# Fitting a helical minibinder to a VapA/VapB family protein

The target is a bacterial virulence-associated protein of the VapA/VapB family, and the chain used here may be one domain of it. The binding site lies mostly on β-strands rich in glycine, alanine and serine, whose small size leaves the backbone accessible.

Target sequence: MNAPQTIDKQLIAHDFRVAMHGKLEPEKIEEATAALVASEKAYAANGSVASLIFYLKFQVNITDGKTFDGDAGGASSPGGGALFGHVYTDDLDRLYRDTVSFEFQATPVYLSILYFDSHSKLLGHFQSGAVSIVTGIGGGKGKWQ

The starting minibinder, 63 residues long: SEDEIVEEARRRAIRRFGESREAMRFFENALKMFKKVFAGDEEDLRLLLEQFLEIMEEEARRQ

The two are predicted to dock like this:
Amino acid sequence: MNAPQTIDKQLIAHDFRVAMHGKLEPEKIEEATAALVASEKAYAANGSVASLIFYLKFQVNITDGKTFDGDAGGASSPGGGALFGHVYTDDLDRLYRDTVSFEFQATPVYLSILYFDSHSKLLGHFQSGAVSIVTGIGGGKGKWQ
Amino acid sequence: SEDEIVEEARRRAIRRFGESREAMRFFENALKMFKKVFAGDEEDLRLLLEQFLEIMEEEARRQ
Repeated sequence: MNAPQTIDKQLIAHDFRVAMHGKLEPEKIEEATAALVASEKAYAANGSVASLIFYLKFQVNITDGKTFDGDAGGASSPGGGALFGHVYTDDLDRLYRDTVSFEFQATPVYLSILYFDSHSKLLGHFQSGAVSIVTGIGGGKGKWQ
Repeated sequence: SEDEIVEEARRRAIRRFGESREAMRFFENALKMFKKVFAGDEEDLRLLLEQFLEIMEEEARRQ
């Protein structure tokens, strides 16, 4: 299965830079955006999102792999949906072992989850289409199991 | 009631995806999460389950 052809990594990287300006050191932002744009190893995945007013819960299951479970802060109407896409990572074992936090970006055209280790290094990312009622940017903690 | 909403959604999932073990596992995992998050909120739970099934069906048609 090929990666979704409507996912625009340059747009996602731009949105990440805007969102993280002043919140993460510029060097870390550039490292993460470079890794995001350069990533090519893709693993088919599906997931789900559930959103309350100030709380979101995410699940992403890599086909024949582990499942990510994360909790985030954010503001949205109650709701959620199904996610179909791919997880991109150069080192799947490290992604599974070292993920401690994540950032999500949800727009009318895509939903993106970026996975980080304890030093804010990007370990991988999930890219999918939009869930119409989930829009915004936020982050939280989560792990693969 | 919440039990009725959940059972109705499960019946609809079985009708649409009952021959696919993977699709049913995906639905059941999501259902478990949605029940936990929306405990006691029947209107939101019903809407969410309807939307989830619609998206699953749309993805299946795209394949």

Helix 2 of the binder lies across the target strands carrying Asn46 to Leu52 and Lys57 to Gln59, while helix 3 follows the target's Gly79 to Phe84. Each candidate carries one binder mutation and is compared with the template, the best design up to that point. All structures are computed, and every effect on binding is a judgment drawn from a prediction model's rating of the interface, with nothing measured.

## Helix 2 across the strands

The first candidate changes phenylalanine 26 to asparagine on helix 2, where the ring rests against the target's Asn46, Gly47, Ala82 and Phe84. It outperforms the starting design in silico and becomes the template. The asparagine gives up Ala82 and Phe84 but keeps the other two contacts, and it hydrogen-bonds to the target's Gly47 backbone and Asn61. Nearby, binder Arg25 gains bonds to the backbone of target Ile62 and Gly65. A compact amide probably lets this end of the helix settle among polar groups that a phenyl ring cannot satisfy.

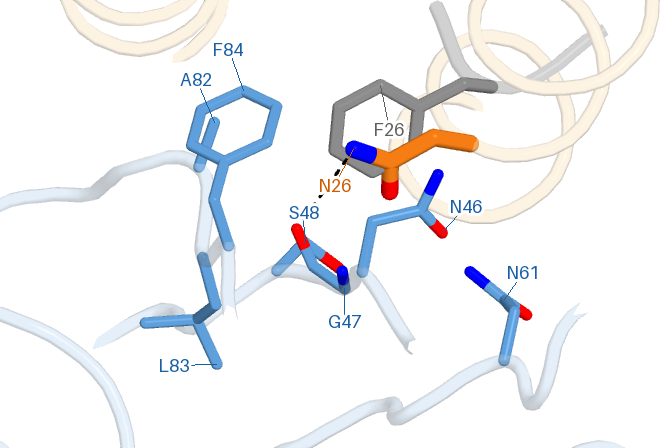
Phenylalanine 26 to asparagine, with the old side chain in gray, the new one in orange, and target residues including Asn46, Gly47 and Asn61 in blue. Here and below, any dashes link polar atoms that lie close in one sampled model; the text follows the consensus of the predictions, so the two can differ.

Two turns along, binder Met33 spreads over the target's Ser48, Val49, Ala50, Lys57, Phe58 and Gln59. Changing methionine 33 to glutamine brings a large predicted loss. The binder can no longer be placed reliably, so there are no new contacts to read. Glutamine has a similar reach, which suggests that the cost comes from burying a polar amide.

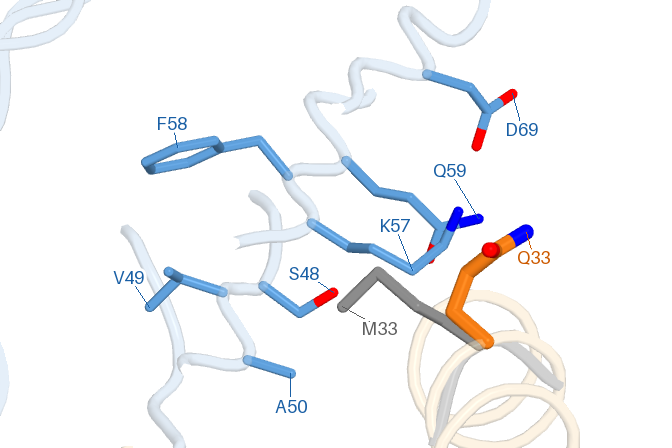
Methionine 33 to glutamine, overlaid on the template's pose beside target Ser48 to Ala50 and Lys57 to Gln59.

Mutating asparagine 29 to isoleucine replaces a helix 2 side chain that hydrogen-bonds to target Asn61. This candidate scores far below the template, and its position on the target is uncertain. Isoleucine's side chain cannot make that bond and may leave the target's amide covered but unpaired.

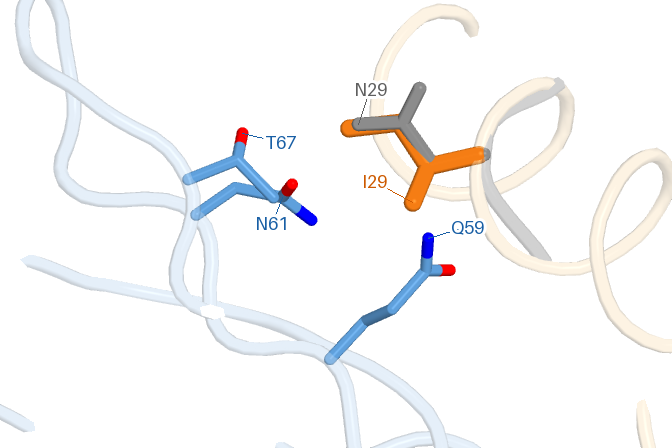
Asparagine 29 to isoleucine, superimposed on the template's pose near target Gln59, Asn61 and Thr67.

The same bond to target Asn61 is involved when the mutation is asparagine 29 to arginine. The modelled interaction gets weaker. Arginine bonds to the target's Asn46 and Asn61 and leans on Gln59, but binder Arg25 loses its hold on the backbone of target Ile62 and Gly65. A polar group seems to suit the position, although one this long may unsettle its neighbours.

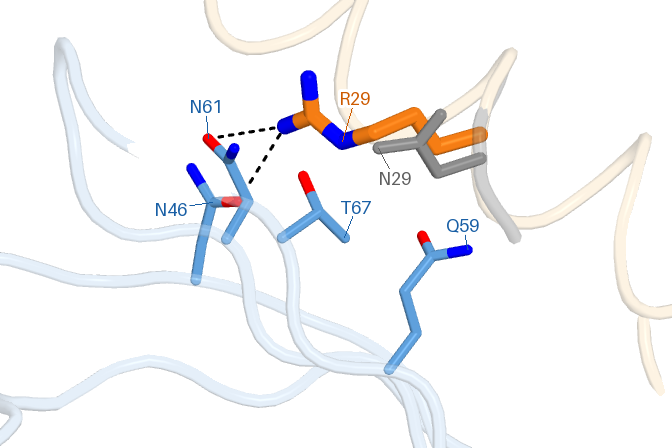
Asparagine 29 to arginine among target Asn46, Gln59, Asn61 and Thr67.

Changing methionine 33 to alanine leaves a methyl group where the side chain spans target Ser48 to Ala50 and Lys57 to Gln59. The candidate underperforms badly in silico, with no dependable model of the complex. Alanine is nonpolar but presumably too small to cover the patch.

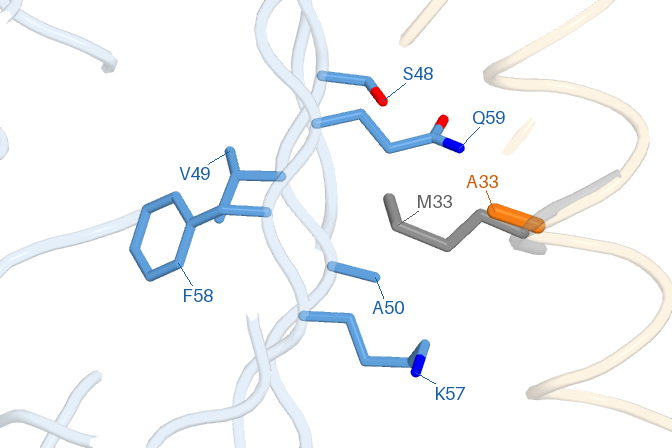
Methionine 33 to alanine, placed in the template's pose over target Ser48, Ala50, Lys57 and Gln59.

## Helix 3 and the adjoining face of helix 2

On helix 3, binder Ile55 touches target Ala82. Mutating isoleucine 55 to glutamine makes the modelled interaction much stronger, and the template now carries both Asn26 and Gln55. Glutamine stays against Ala82 and adds a hydrogen bond to its backbone, a plausible source of the gain because an amide pairs well with an accessible peptide group. Other contacts shift too: binder Val37 meets target Ala50, while binder Asn26 loses its bond to target Asn61.

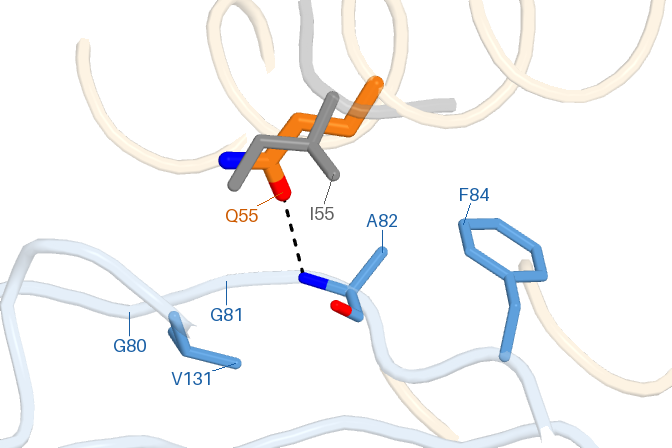
Isoleucine 55 to glutamine beside target Gly80, Gly81, Ala82 and Phe84.

Earlier in that helix, binder Leu48 sits against target Gly80. With leucine 48 to histidine, the design scores below the template. The ring touches target Gly79 as well as Gly80, but binder Phe38 comes away from target Leu52. Glycines offer little in the way of a pocket, so a rigid ring may prop the binder off the surface.

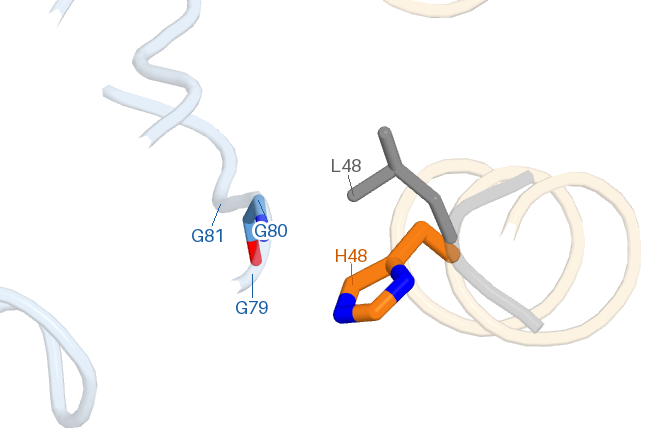
Leucine 48 to histidine over target Gly79, Gly80 and Gly81.

Back on helix 2, asparagine 26 to valine alters a residue that, in this template, rests on target Asn46. The predicted loss is large. Valine touches Asn46 too, so the contacts do not explain the difference. Since phenylalanine also does less well here, a preference for a polar side chain is a reasonable inference.

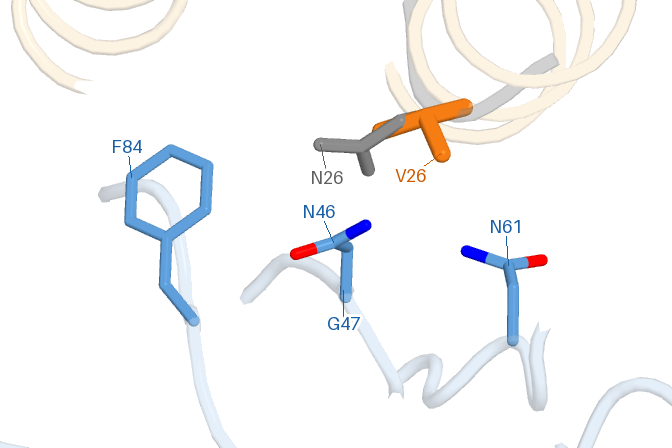
Asparagine 26 to valine near target Asn46, Gly47, Asn61 and Phe84.

Binder Phe34, also on helix 2, covers target Ser48 and Ala50. When the mutation is phenylalanine 34 to glutamate, the modelled interaction gets far weaker and no trustworthy binding arrangement emerges. A carboxylate would probably have to shed water here without finding a compensating charge.

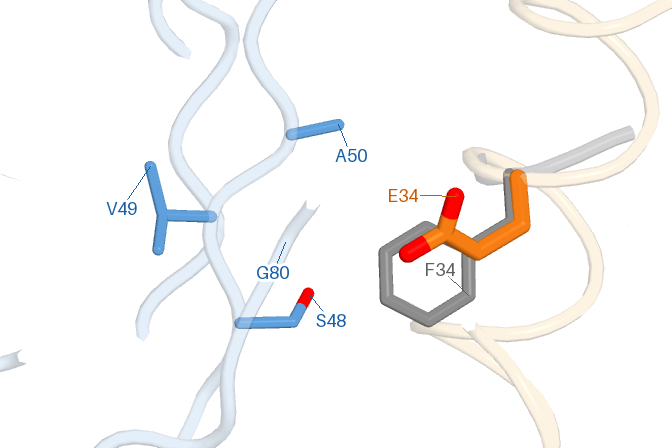
Phenylalanine 34 to glutamate, overlaid on the template's pose by target Ser48, Val49, Ala50 and Gly80.

The next candidate changes leucine 48 to alanine, at the helix 3 contact with target Gly80. It outperforms the template by a wide margin in silico, and Ala48 is carried forward with Asn26 and Gln55. The methyl group lies against target Gly79. Across the interface, binder Arg21 forms a salt bridge with target Asp64, and binder Asn26 recovers its bond to target Asn61. Taken with the histidine result, this suggests that less bulk over the glycines lets both helices seat better.

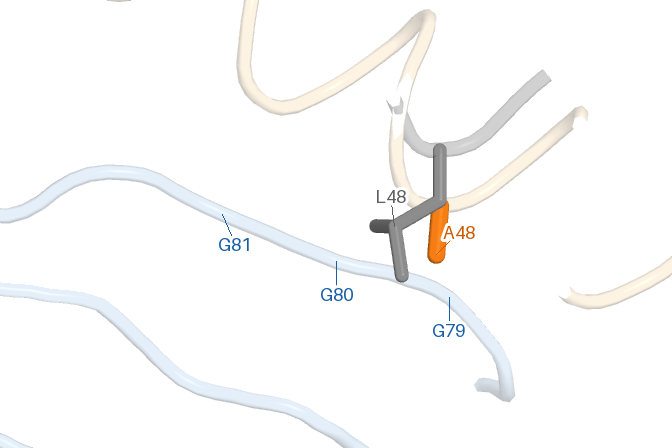
Leucine 48 to alanine alongside target Gly79 to Gly81.

## The middle of the interface

Binder Ala30, on helix 2, makes a backbone hydrogen bond to target Gln59. Changing alanine 30 to tyrosine puts the score far below the template's. The tyrosine bonds to target Asn46 and the Gly47 backbone and presses against Gly47, Ser48 and Gln59. However, binder Arg21 loses its salt bridge and binder Arg25 its bond to target Ile62. Making room for the ring appears to cost more than the new contacts return.

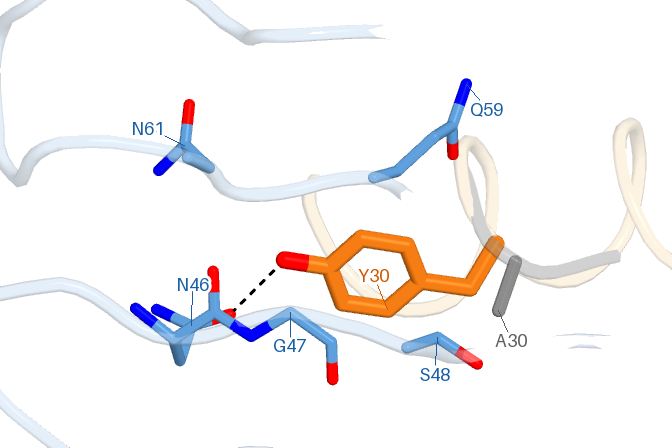
Alanine 30 to tyrosine among target Asn46, Gly47, Ser48 and Gln59.

From helix 3, binder Phe52 reaches target Ser48 and Ala82. The candidate with phenylalanine 52 to leucine scores about level with the template, which keeps its phenylalanine. Leucine retains only the Ala82 contact, and binder Met56 leaves target Ala82 and Phe84, while binder Phe34 picks up target Val49. The packing seems able to adjust to a somewhat smaller hydrophobic residue.

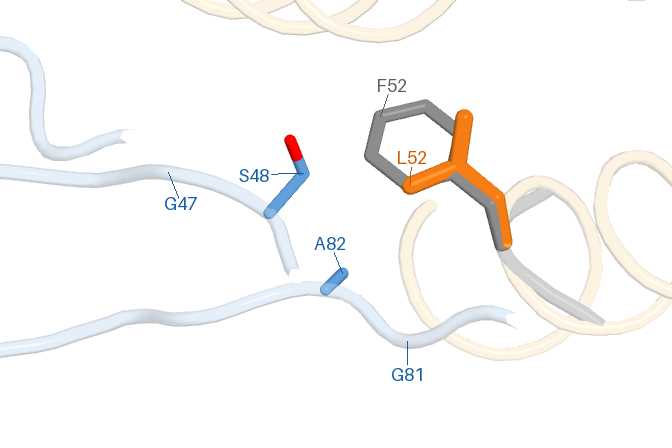
Phenylalanine 52 to leucine near target Gly47, Ser48, Gly81 and Ala82.

Mutating phenylalanine 34 to valine replaces the helix 2 ring that now lies on target Ala50. A large predicted loss follows. Valine only grazes Ala50, and binder Arg21 and Asn26 lose their respective links to target Asp64 and the Gly47 backbone. Together with the glutamate result, this points to a need for both bulk and nonpolar character.

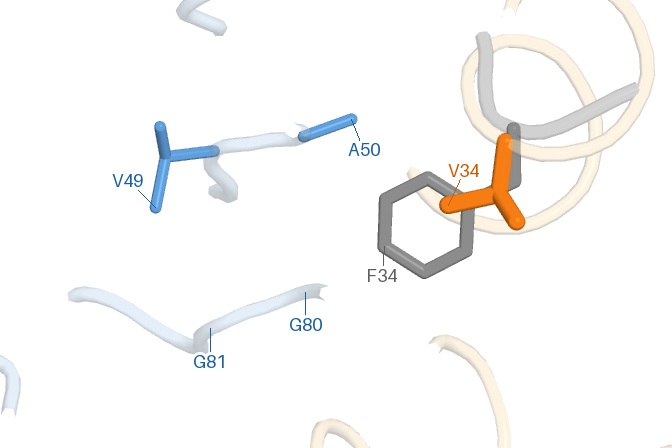
Phenylalanine 34 to valine beside target Val49, Ala50, Gly80 and Gly81.

## Toward the helix ends

Near the end of helix 3, binder Glu59 lies against target Phe84. With glutamate 59 to leucine, the design underperforms the template in silico. Leucine touches the same ring, and the contacts offer no explanation for the decline.

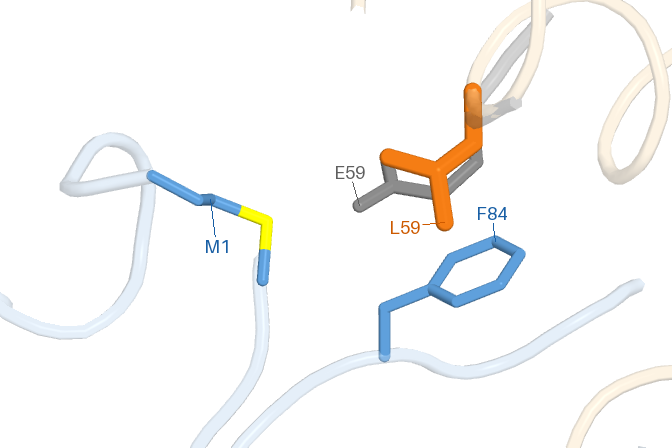
Glutamate 59 to leucine with target Met1 and Phe84.

One turn back, binder Gln55 touches target Gly81 and bonds to the Ala82 backbone. Changing glutamine 55 to tyrosine weakens the modelled interaction sharply and leaves the binder's placement unresolved. Tyrosine can form hydrogen bonds, but its hydroxyl sits beyond a rigid ring and probably cannot stand in for the flexible amide.

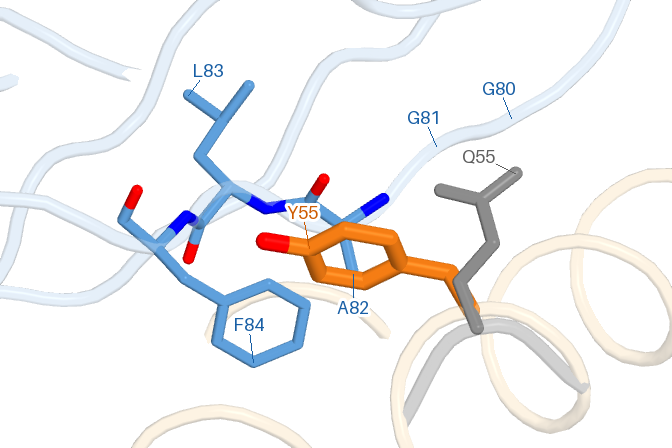
Glutamine 55 to tyrosine, superimposed on the template's pose along target Gly80 to Phe84.

At the start of helix 2, binder Glu22 touches target Thr63, sits near the like charge of Asp64, and bonds through its own backbone to Asn46. Glutamate 22 to alanine leaves predicted binding essentially unchanged and is not carried forward. The backbone bond survives, but the Arg21 salt bridge goes, as do the backbone bonds from binder Asn29 and Ala30 to target Gln59. Relief of charge repulsion may offset those losses.

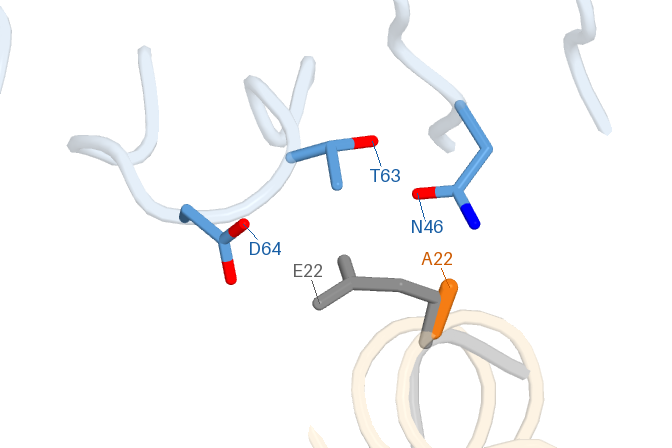
Glutamate 22 to alanine near target Asn46, Thr63 and Asp64.

## The central patch and the target's Phe84

In the current template, binder Met33 contacts target Ser48, Val49, Ala50, Lys57 and Gln59. Methionine 33 to tyrosine scores far below it. The tyrosine bonds to the backbone of target Lys57 and Phe58 but loses Val49 and Ala50, and binder Arg21 and Glu22 lose contacts further up the helix. As at position 30, a large ring may shift the helix more than its hydrogen bonds can repay.

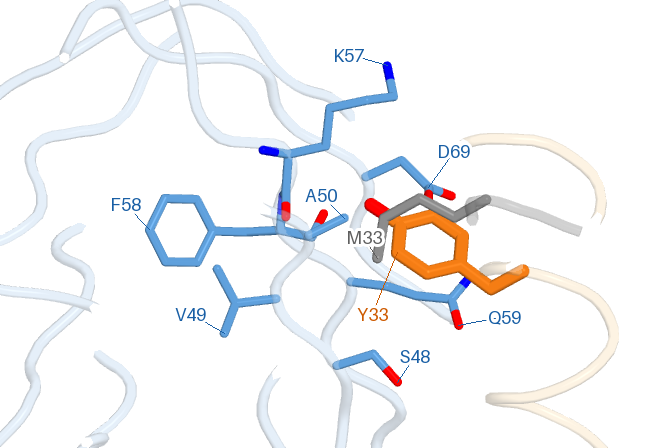
Methionine 33 to tyrosine over target Ser48 to Ala50 and Lys57 to Gln59.

Against that same patch, another candidate changes methionine 33 to valine. It roughly ties with the template in silico, and methionine stays. Valine touches only target Lys57 and Gln59, while neighbouring binder Phe34 takes up the Val49 contact. The series suggests that this position needs a medium-sized nonpolar residue, with alanine too small, glutamine too polar and tyrosine too large.

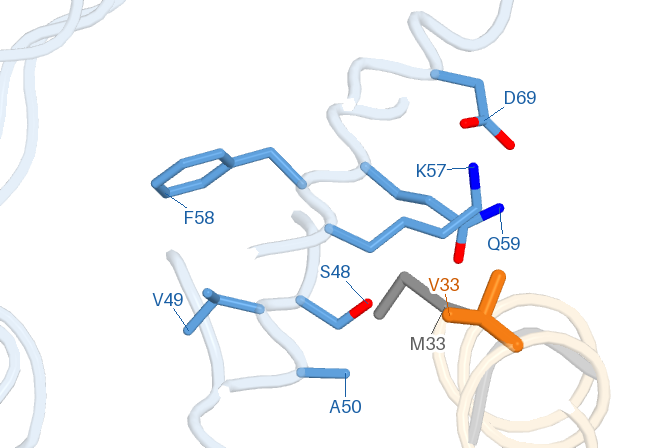
Methionine 33 to valine beside target Val49, Ala50, Lys57 and Gln59.

Glutamate 59 to phenylalanine revisits the helix 3 contact with target Phe84. There is no clear predicted gain or loss, so the template keeps its glutamate. The new ring also rests on Phe84. Aromatic packing might replace whatever glutamate contributes in a way leucine cannot, but the contacts do not distinguish the three.

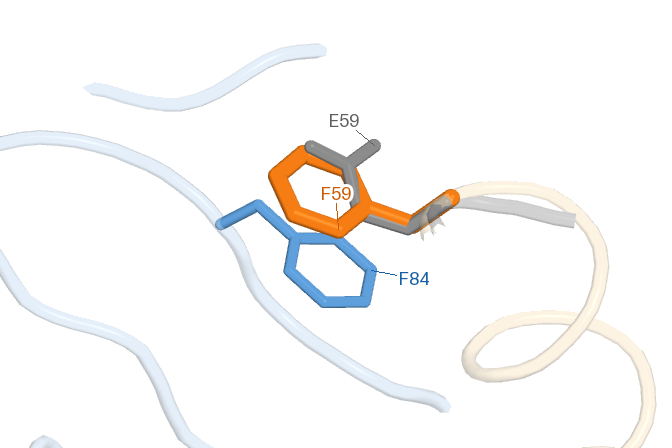
Glutamate 59 to phenylalanine next to target Phe84.

## The interface as a whole

The best design combines phenylalanine 26 to asparagine, isoleucine 55 to glutamine and leucine 48 to alanine. It scores far above the start, and its interface is predicted with confidence.

Its sequence: SEDEIVEEARRRAIRRFGESREAMRNFENALKMFKKVFAGDEEDLRLALEQFLEQMEEEARRQ

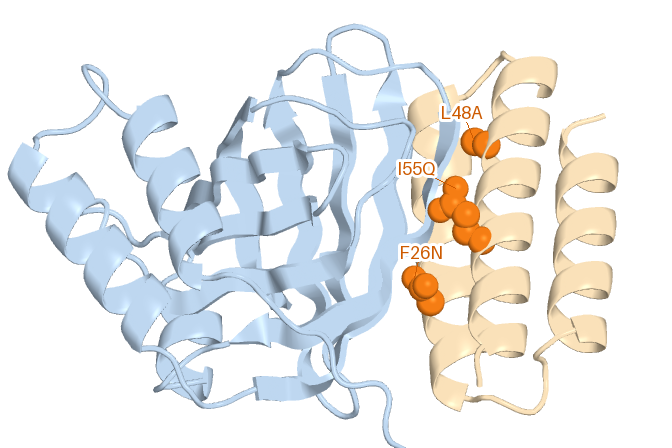
The whole final complex, with the target in pale blue, the binder in pale orange, and side chains that differ from the start as orange spheres.

The predictions favor a helix 2 that is polar at one end and nonpolar at the other. Compact amides at binder positions 26 and 29 pair with target Asn61, and the former also with the Gly47 backbone. Binder Arg21 and Arg25 extend this network, though neither is tested by mutation. Further along, position 33 does best with methionine or valine and position 34 with a large hydrophobic ring, while the untested Val37 and Phe38 cover target Ala50 and Leu52.

On helix 3, the predictions favor a small residue at 48, facing the target's glycines, and glutamine at 55 to bond with the target's Ala82 backbone. There is some latitude elsewhere in the binder: position 52 accepts leucine, 22 accepts alanine, and 59 accepts phenylalanine, though leucine there is a predicted loss.

They argue against polar or undersized replacements at 33 and 34, hydrophobic ones at 26 and 29, a long arginine at 29, and rings at 30, 33, 48 or 55. On this surface, extra local contacts appear to help only when the rest of the binder can stay seated.